# Mutational study of a minibinder against an Exiguobacterium GGDEF domain-containing protein

The target was a GGDEF domain-containing protein from Exiguobacterium.

Target sequence: MPNRRNFYERAGQAILEQDSVTVVVVDLDGFKSINDTYGHQIGDAFLIHLAQLLERTVKPPGFAARVGGDEFFLLLPNQTPDQLHRFAASLLETFQENPFILAEELIEIRTSIGLSYSPDHGISLDTLIHHADQAMYHIKYNGKNGYRIHDTLDSIQRPSEGGTR

Starting binder sequence: SKEEEIQLLKDRLELAQEQFAEALDALIKYNPEEGGKALKQILKTIDHYGKVVAKLIRQIEEVKAQ

All structures and outcomes described here were predicted by computation, and none was measured.

## 1. R12H/H48K

In the starting binder, Arg12 on helix 1 formed salt bridges with target Glu93 and Glu97. His48 on helix 2 hydrogen-bonded to the backbone of target Glu97 and lay against Pro99 and Ile101. With R12H/H48K, the modelled interaction became far weaker, and the starting design was retained. The variant could not be placed reliably on the target. A short, mostly neutral histidine is probably a poor partner for two glutamates, although either mutation could have been responsible.

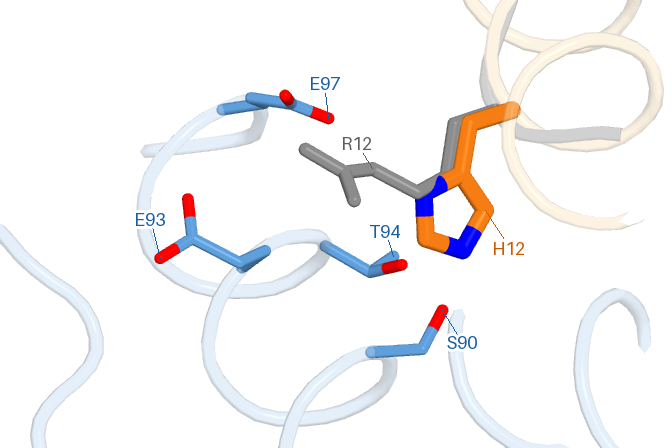
R12H overlaid on the earlier pose, with the old side chain in gray, the new one in orange and target Ser90, Glu93, Thr94 and Glu97 in blue. These views use one predicted model apiece and draw its polar contacts as dashes; the description keeps to bonds found in a majority of the models.

## 2. E4Q/L8Y

This step altered binder Glu4, which paired with target Arg86, and binder Leu8, which rested on Arg86 and Ser90. Computed binding fell sharply, and no dependable pose emerged. The lost charge, the bulk of tyrosine or both may have unsettled this end of helix 1.

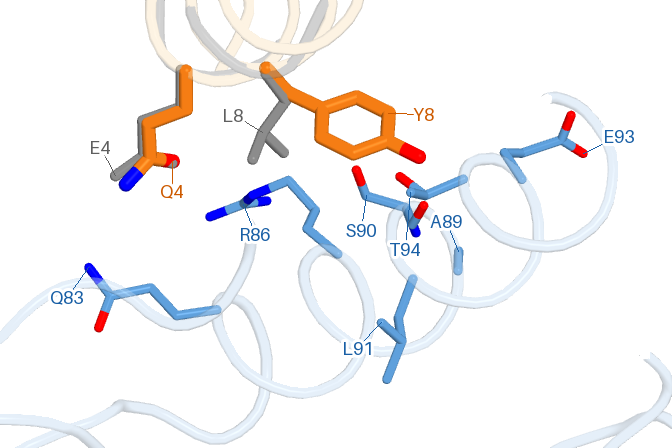
E4Q/L8Y overlaid on the earlier pose, near target Gln83, Arg86, Ser90 and Glu93.

## 3. S1R/E4R

Arginine replaced both binder Ser1, which only grazed target Arg86, and binder Glu4, its salt-bridge partner. The modelled interface deteriorated severely, leaving the binder's position uncertain. Repulsion between the added positive charges and Arg86 was a plausible cause.

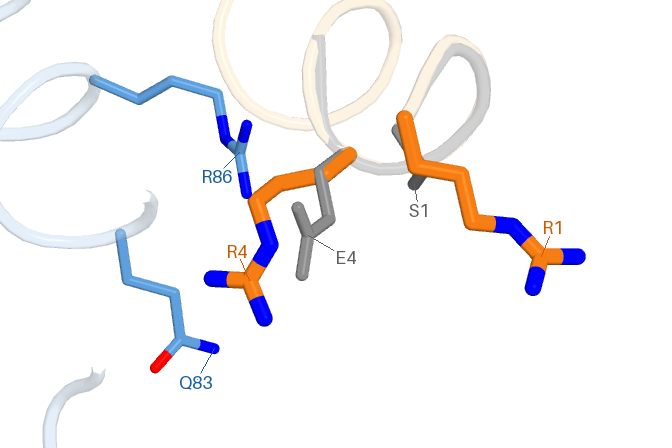
S1R/E4R superimposed on the earlier pose, beside target Gln83 and Arg86.

## 4. A26R/K55R

Binder Ala26 on helix 1 and Lys55 on helix 2, neither in regular contact with the target, both became arginine. The modelled interaction grew much stronger, making this the best design so far.

Arg55 formed a salt bridge with target Glu97, while Arg26 found no lasting partner. Binder Lys40 settled against target Ala103, and binder Tyr49 against target Asn98. Binder Gln41 shifted its packing from Ala103 to target Ile101, and binder Lys44 lost a hydrogen bond to the backbone of target Glu104. Arginine's longer reach toward Glu97 may have helped, but the two mutations were not tested separately.

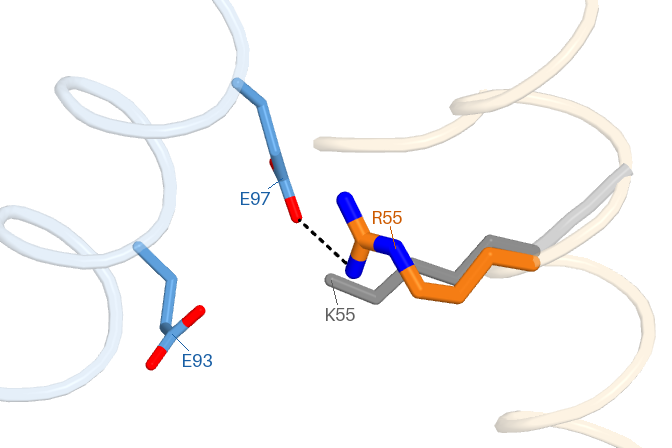
K55R with target Glu93 and Glu97.

## 5. R12A/Y49D

The mutations fell on binder Arg12, which bridged target Glu93 and Glu97, and binder Tyr49 on helix 2, which hydrogen-bonded to target Asn98 and leaned against it. Computed binding dropped far below that of the best design so far, with no reliable pose. Alanine cannot form salt bridges, and aspartate would bring negative charge toward an acidic surface, so both were plausible causes.

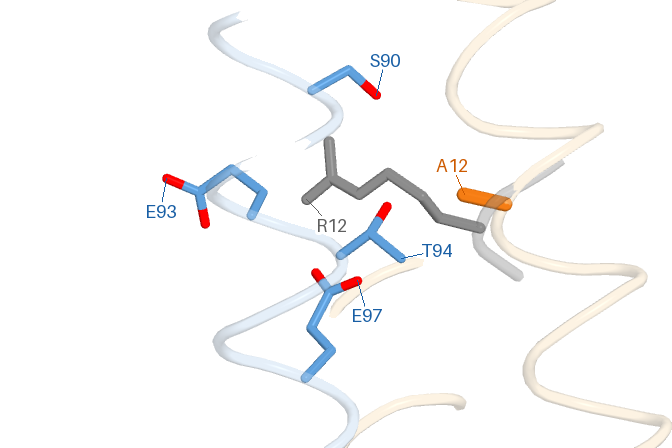
R12A overlaid on the earlier pose, facing target Ser90, Glu93, Thr94 and Glu97.

## 6. R12K/Y49F

At the same binder positions, lysine kept the charge facing target Glu93 and Glu97, and phenylalanine kept the ring beside target Asn98. The modelled interface deteriorated greatly, and its geometry could not be established. This suggested that arginine's forked guanidinium group, tyrosine's hydroxyl or both mattered beyond charge and ring shape.

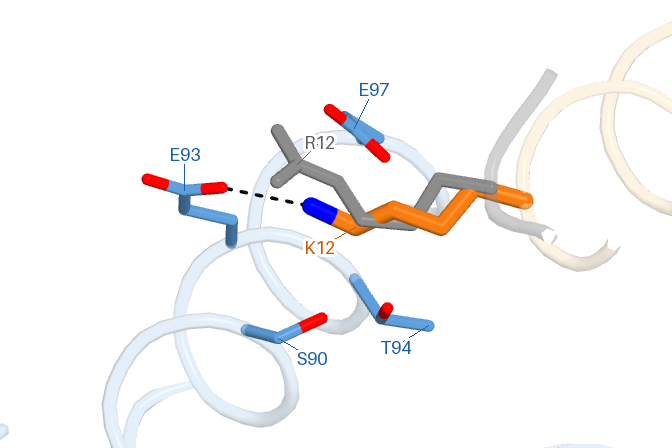
R12K with target Ser90, Glu93, Thr94 and Glu97.

## 7. E4R/L15M

Before this step, binder Glu4 engaged target Gln83 and Arg86, and binder Leu15, further along helix 1, lay against target Arg56. E4R/L15M made the modelled interaction far weaker, with no trustworthy placement. As in step 3, charge reversal beside Arg86 was a likely contributor, though the more flexible methionine could not be excluded.

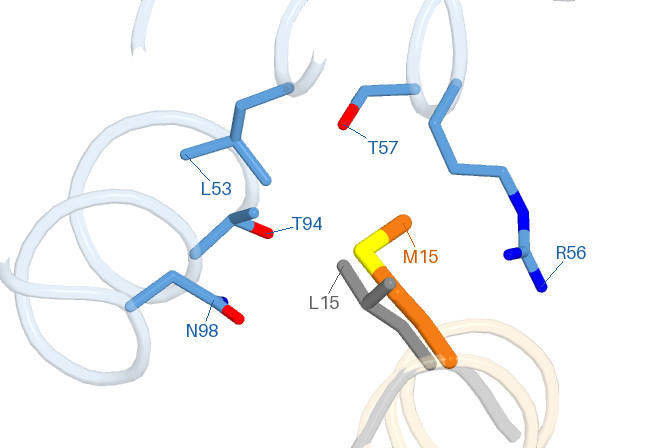
L15M superimposed on the earlier pose, among target Leu53, Arg56, Thr57, Thr94 and Asn98.

## 8. A23N/Q59K

Neither binder Ala23 on helix 1 nor Gln59 on helix 2 touched the target consistently. Computed binding went up with A23N/Q59K, and both mutations were carried forward. The new residues also lacked stable target partners, so the contacts did not explain the gain.

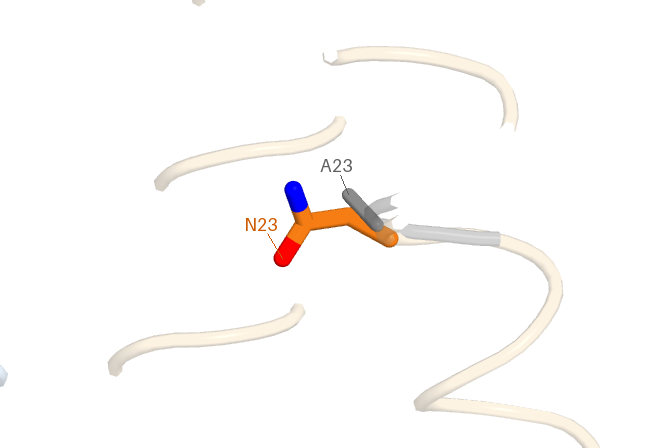
A23N, with no target residue near enough to be drawn.

## 9. R12K/Y49L

Lysine again replaced binder Arg12 opposite target Glu93 and Glu97, while leucine replaced binder Tyr49 at target Asn98. The result was a much weaker modelled interaction without a credible pose. Leucine, like phenylalanine, cannot supply a side-chain hydrogen bond, but the R12K shared with step 6 could equally have explained both results.

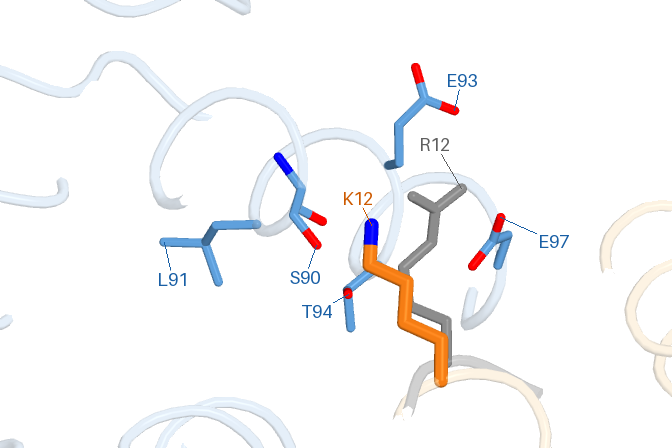
R12K overlaid on the earlier pose, near target Ser90, Leu91, Glu93, Thr94 and Glu97.

## 10. R12N/K37I

This step exchanged binder Arg12, the partner of target Glu93 and Glu97, and binder Lys37 on helix 2, which touched target Ala103. Computed binding went down steeply, and the complex was poorly defined. Asparagine probably lacked the reach and charge to hold the glutamates, while the share due to isoleucine remained unknown.

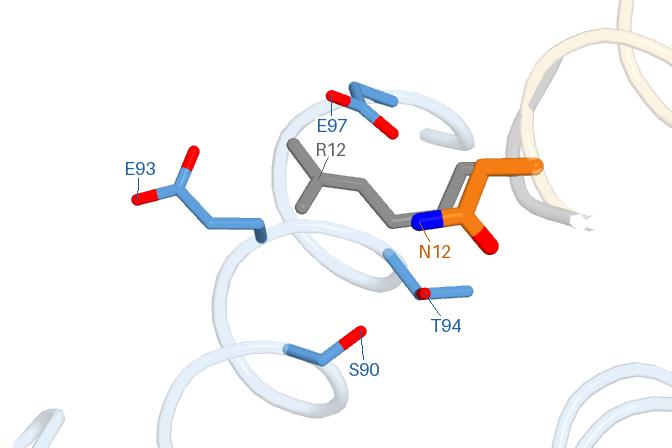
R12N superimposed on the earlier pose, opposite target Ser90, Glu93, Thr94 and Glu97.

## 11. Q41M/T45V

Two polar residues on binder helix 2 became nonpolar: Gln41, which lay against target Leu102 and Ala103, and Thr45, which met target Ile101. The modelled interface improved, and the variant became the best design so far.

Met41 stretched along target Ala103, Glu104, Glu105 and Leu106, and Val45 stayed on Ile101. Binder His48 gained contact with Leu106. Binder Lys37 took over the Glu104 salt bridge from Lys40, and both lysines left Ala103. Together, the nonpolar side chains probably matched the surface around Ile101 and Leu106 better.

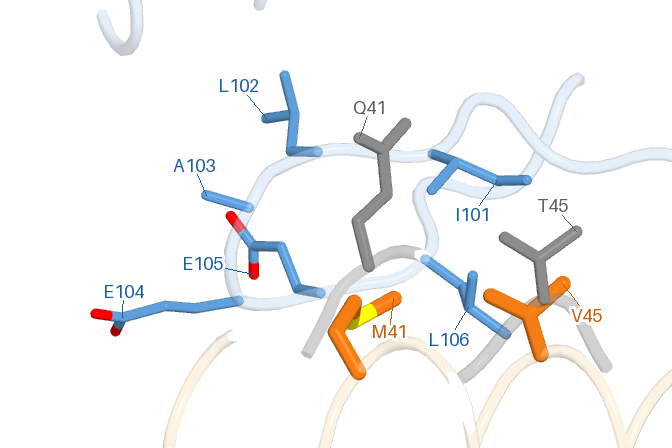
Q41M/T45V against the target segment from Ile101 to Leu106.

## 12. D25S/K59E

Binder Asp25 on helix 1 and Lys59 on helix 2 had no persistent target contacts. D25S/K59E left computed binding essentially unchanged and was not adopted. Neither new residue engaged the target, which suggested tolerant positions, although opposing effects might have cancelled.

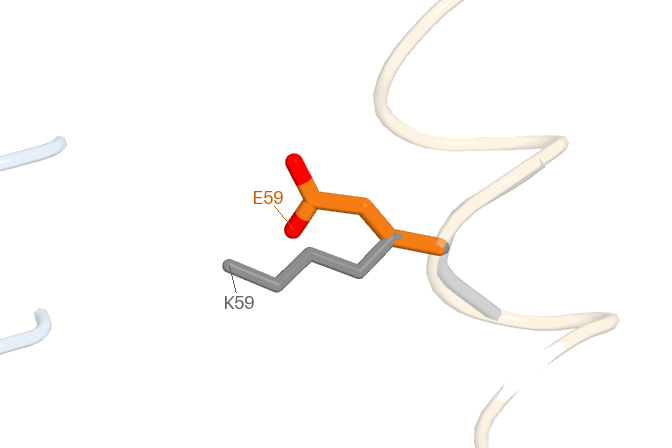
K59E, with no target residue close enough to appear.

## 13. L8A/K44H

Binder Leu8 sat against target Arg86 and Ser90, whereas binder Lys44 on helix 2 only brushed target Glu104, Glu105 and Leu106. After L8A/K44H, the modelled interaction was weaker. Ala8 scarcely reached Ser90, while His44 rested on Leu106. The loss of leucine's packing may have outweighed anything histidine added.

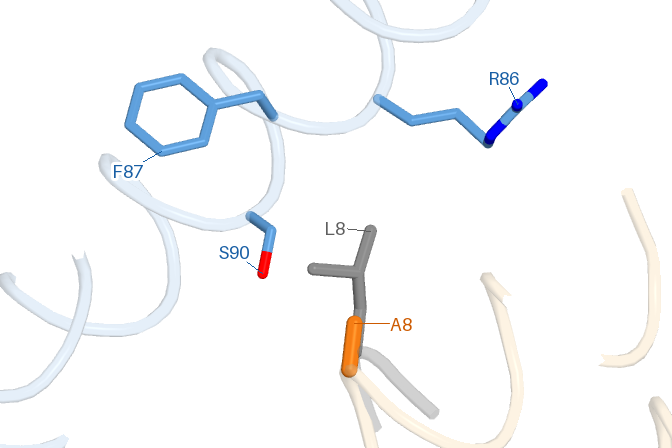
L8A with target Arg86, Phe87 and Ser90.

## 14. K37N/V45Y

These mutations replaced binder Lys37, salt-bridged to target Glu104, and binder Val45, in contact with target Ile101. The modelled interface deteriorated sharply.

Asn37 lost the salt bridge, while Tyr45 touched Ile101 and hydrogen-bonded to its backbone. Binder Met41 gave up target Glu104, Glu105 and Leu106 for Leu102. Binder Lys40 regained its bridge to Glu104, and binder Leu56 met target Glu97. The large ring may have displaced Met41 at a cost the new contacts could not repay, though K37N may also have contributed.

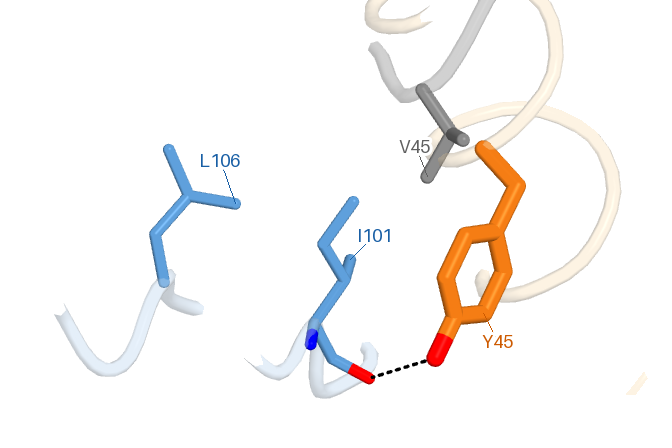
V45Y with target Ile101 and Leu106.

## 15. E4D/H48Q

Binder Glu4 hydrogen-bonded to target Gln83 and paired with Arg86, and binder His48 contacted the backbone of target Glu97 along with Pro99 and Leu106. Computed binding went down with E4D/H48Q. Gln48 preserved the histidine's contacts, whereas Asp4 kept only the hydrogen bond to Gln83. The likelier cause was therefore that the shorter acid no longer reached Arg86.

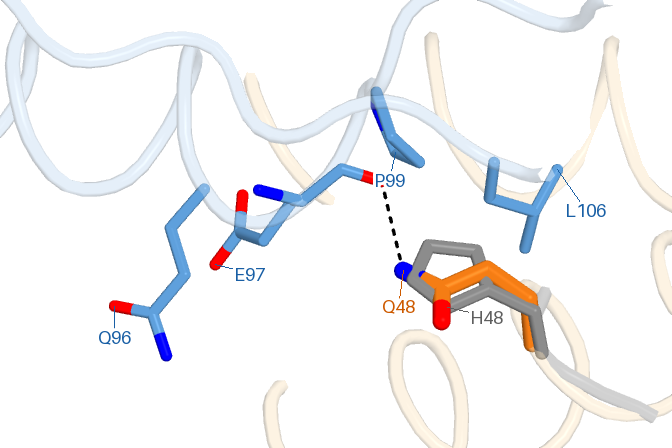
H48Q with target Gln96, Glu97, Pro99 and Leu106.

## 16. E4L/L15E

Binder Glu4, next to target Gln83 and Arg86, traded residue types with binder Leu15, which rested on target Arg56 and Asn98. The modelled interaction weakened drastically, and no pose could be trusted. Leucine could not sustain the polar contacts at position 4, and glutamate may have been costly to bury at position 15 despite the nearby arginine.

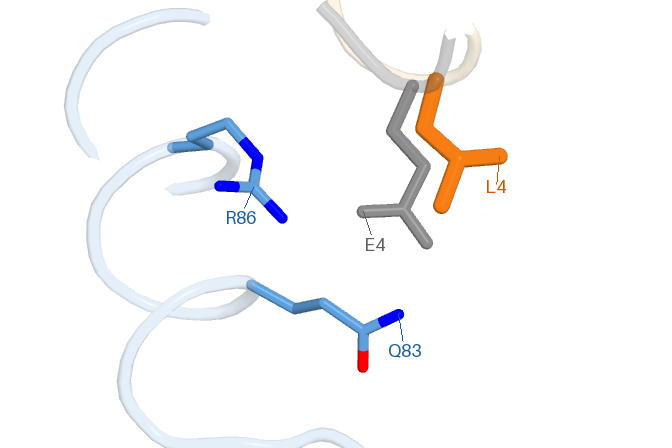
E4L overlaid on the earlier pose, beside target Gln83 and Arg86.

## 17. M41L/V45T

Leucine replaced binder Met41, which spanned target Ala103 to Leu106, and binder Val45, on target Ile101, reverted to threonine. Computed binding declined. Leu41 gained Ile101 but lost Leu106, and Thr45 made only glancing contact with either. Consistent with step 11, this surface appeared to prefer the pairing of a long, unbranched side chain with a small nonpolar one.

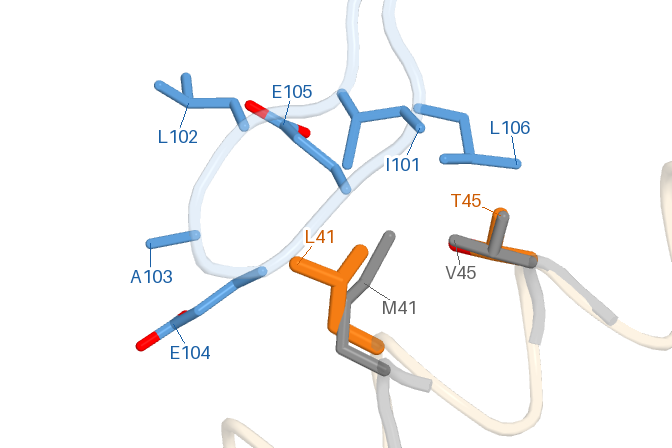
M41L/V45T beside the target segment from Ile101 to Leu106.

## 18. K44A/V45F

Binder Lys44 lightly touched target Glu104, Glu105 and Leu106, and binder Val45 lay on target Ile101. With K44A/V45F, the modelled interface deteriorated greatly. Phe45 remained on Ile101, but Ala44 had no stable contact. Binder Lys37 and Met41 both lost Glu104, and binder Leu15 lost target Asn98. As in step 14, an aromatic ring at position 45 may have pushed neighbouring contacts apart, although its effect was not isolated.

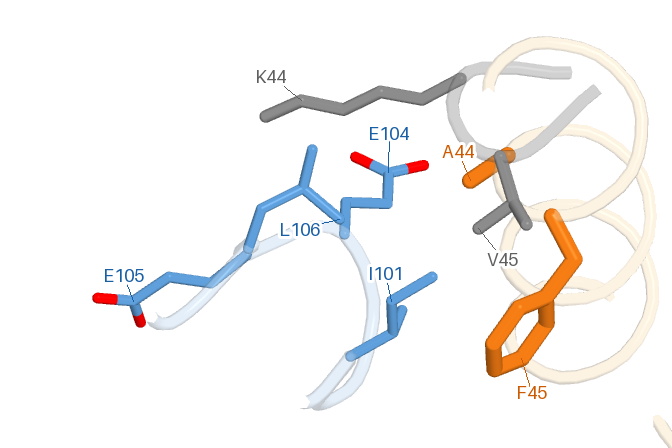
K44A/V45F with target Ile101, Glu104, Glu105 and Leu106.

## The final design and the target's preferences

The best design overall came from step 11 and carried A23N/A26R/Q41M/T45V/K55R/Q59K. Its interface was predicted with confidence, and its modelled interaction was far stronger than that of the starting binder.

Final binder sequence: SKEEEIQLLKDRLELAQEQFAENLDRLIKYNPEEGGKALKMILKVIDHYGKVVARLIRKIEEVKAQ

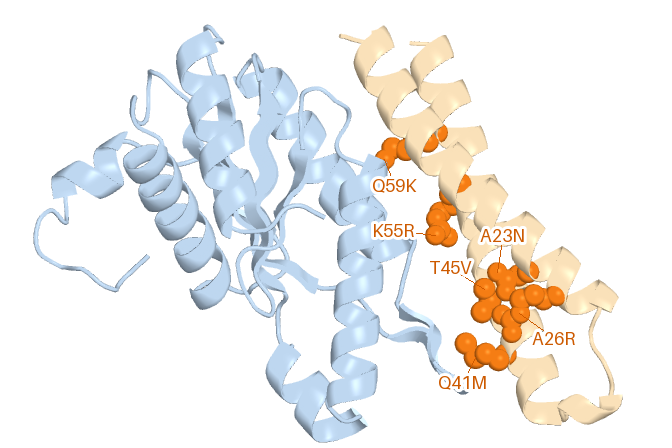
The final complex, with the target in pale blue, the binder in pale orange and side chains that differ from the start as orange spheres.

On binder helix 1, the predictions favored long, complementary charges: Glu4 for target Arg86, and Arg12 for target Glu93 and Glu97. Binder Leu8 and Leu15 supplied packing at target Arg86 and Arg56 respectively. Binder Glu14 and Glu18, neither of which was varied, formed salt bridges with Arg56.

On helix 2, they favored flexible, nonpolar Met41 and compact Val45 against the target stretch from Ile101 to Leu106, with binder Lys37 pairing with Glu104. Binder His48 and Tyr49 provided hydrogen bonds to the target's Glu97 backbone and Asn98, and binder Val52 rested on Glu97. A26R/K55R and A23N/Q59K were also favored, although none of these residues held a steady target contact in the final model.

The predictions disfavored variants that replaced binder Arg12, even with lysine, or that shortened, neutralized or reversed the acid at position 4. The same held for those that removed the Tyr49 hydroxyl, exchanged Leu8 or Leu15, or placed an aromatic ring at position 45. Because every step combined two mutations, these preferences for individual positions remained inferences.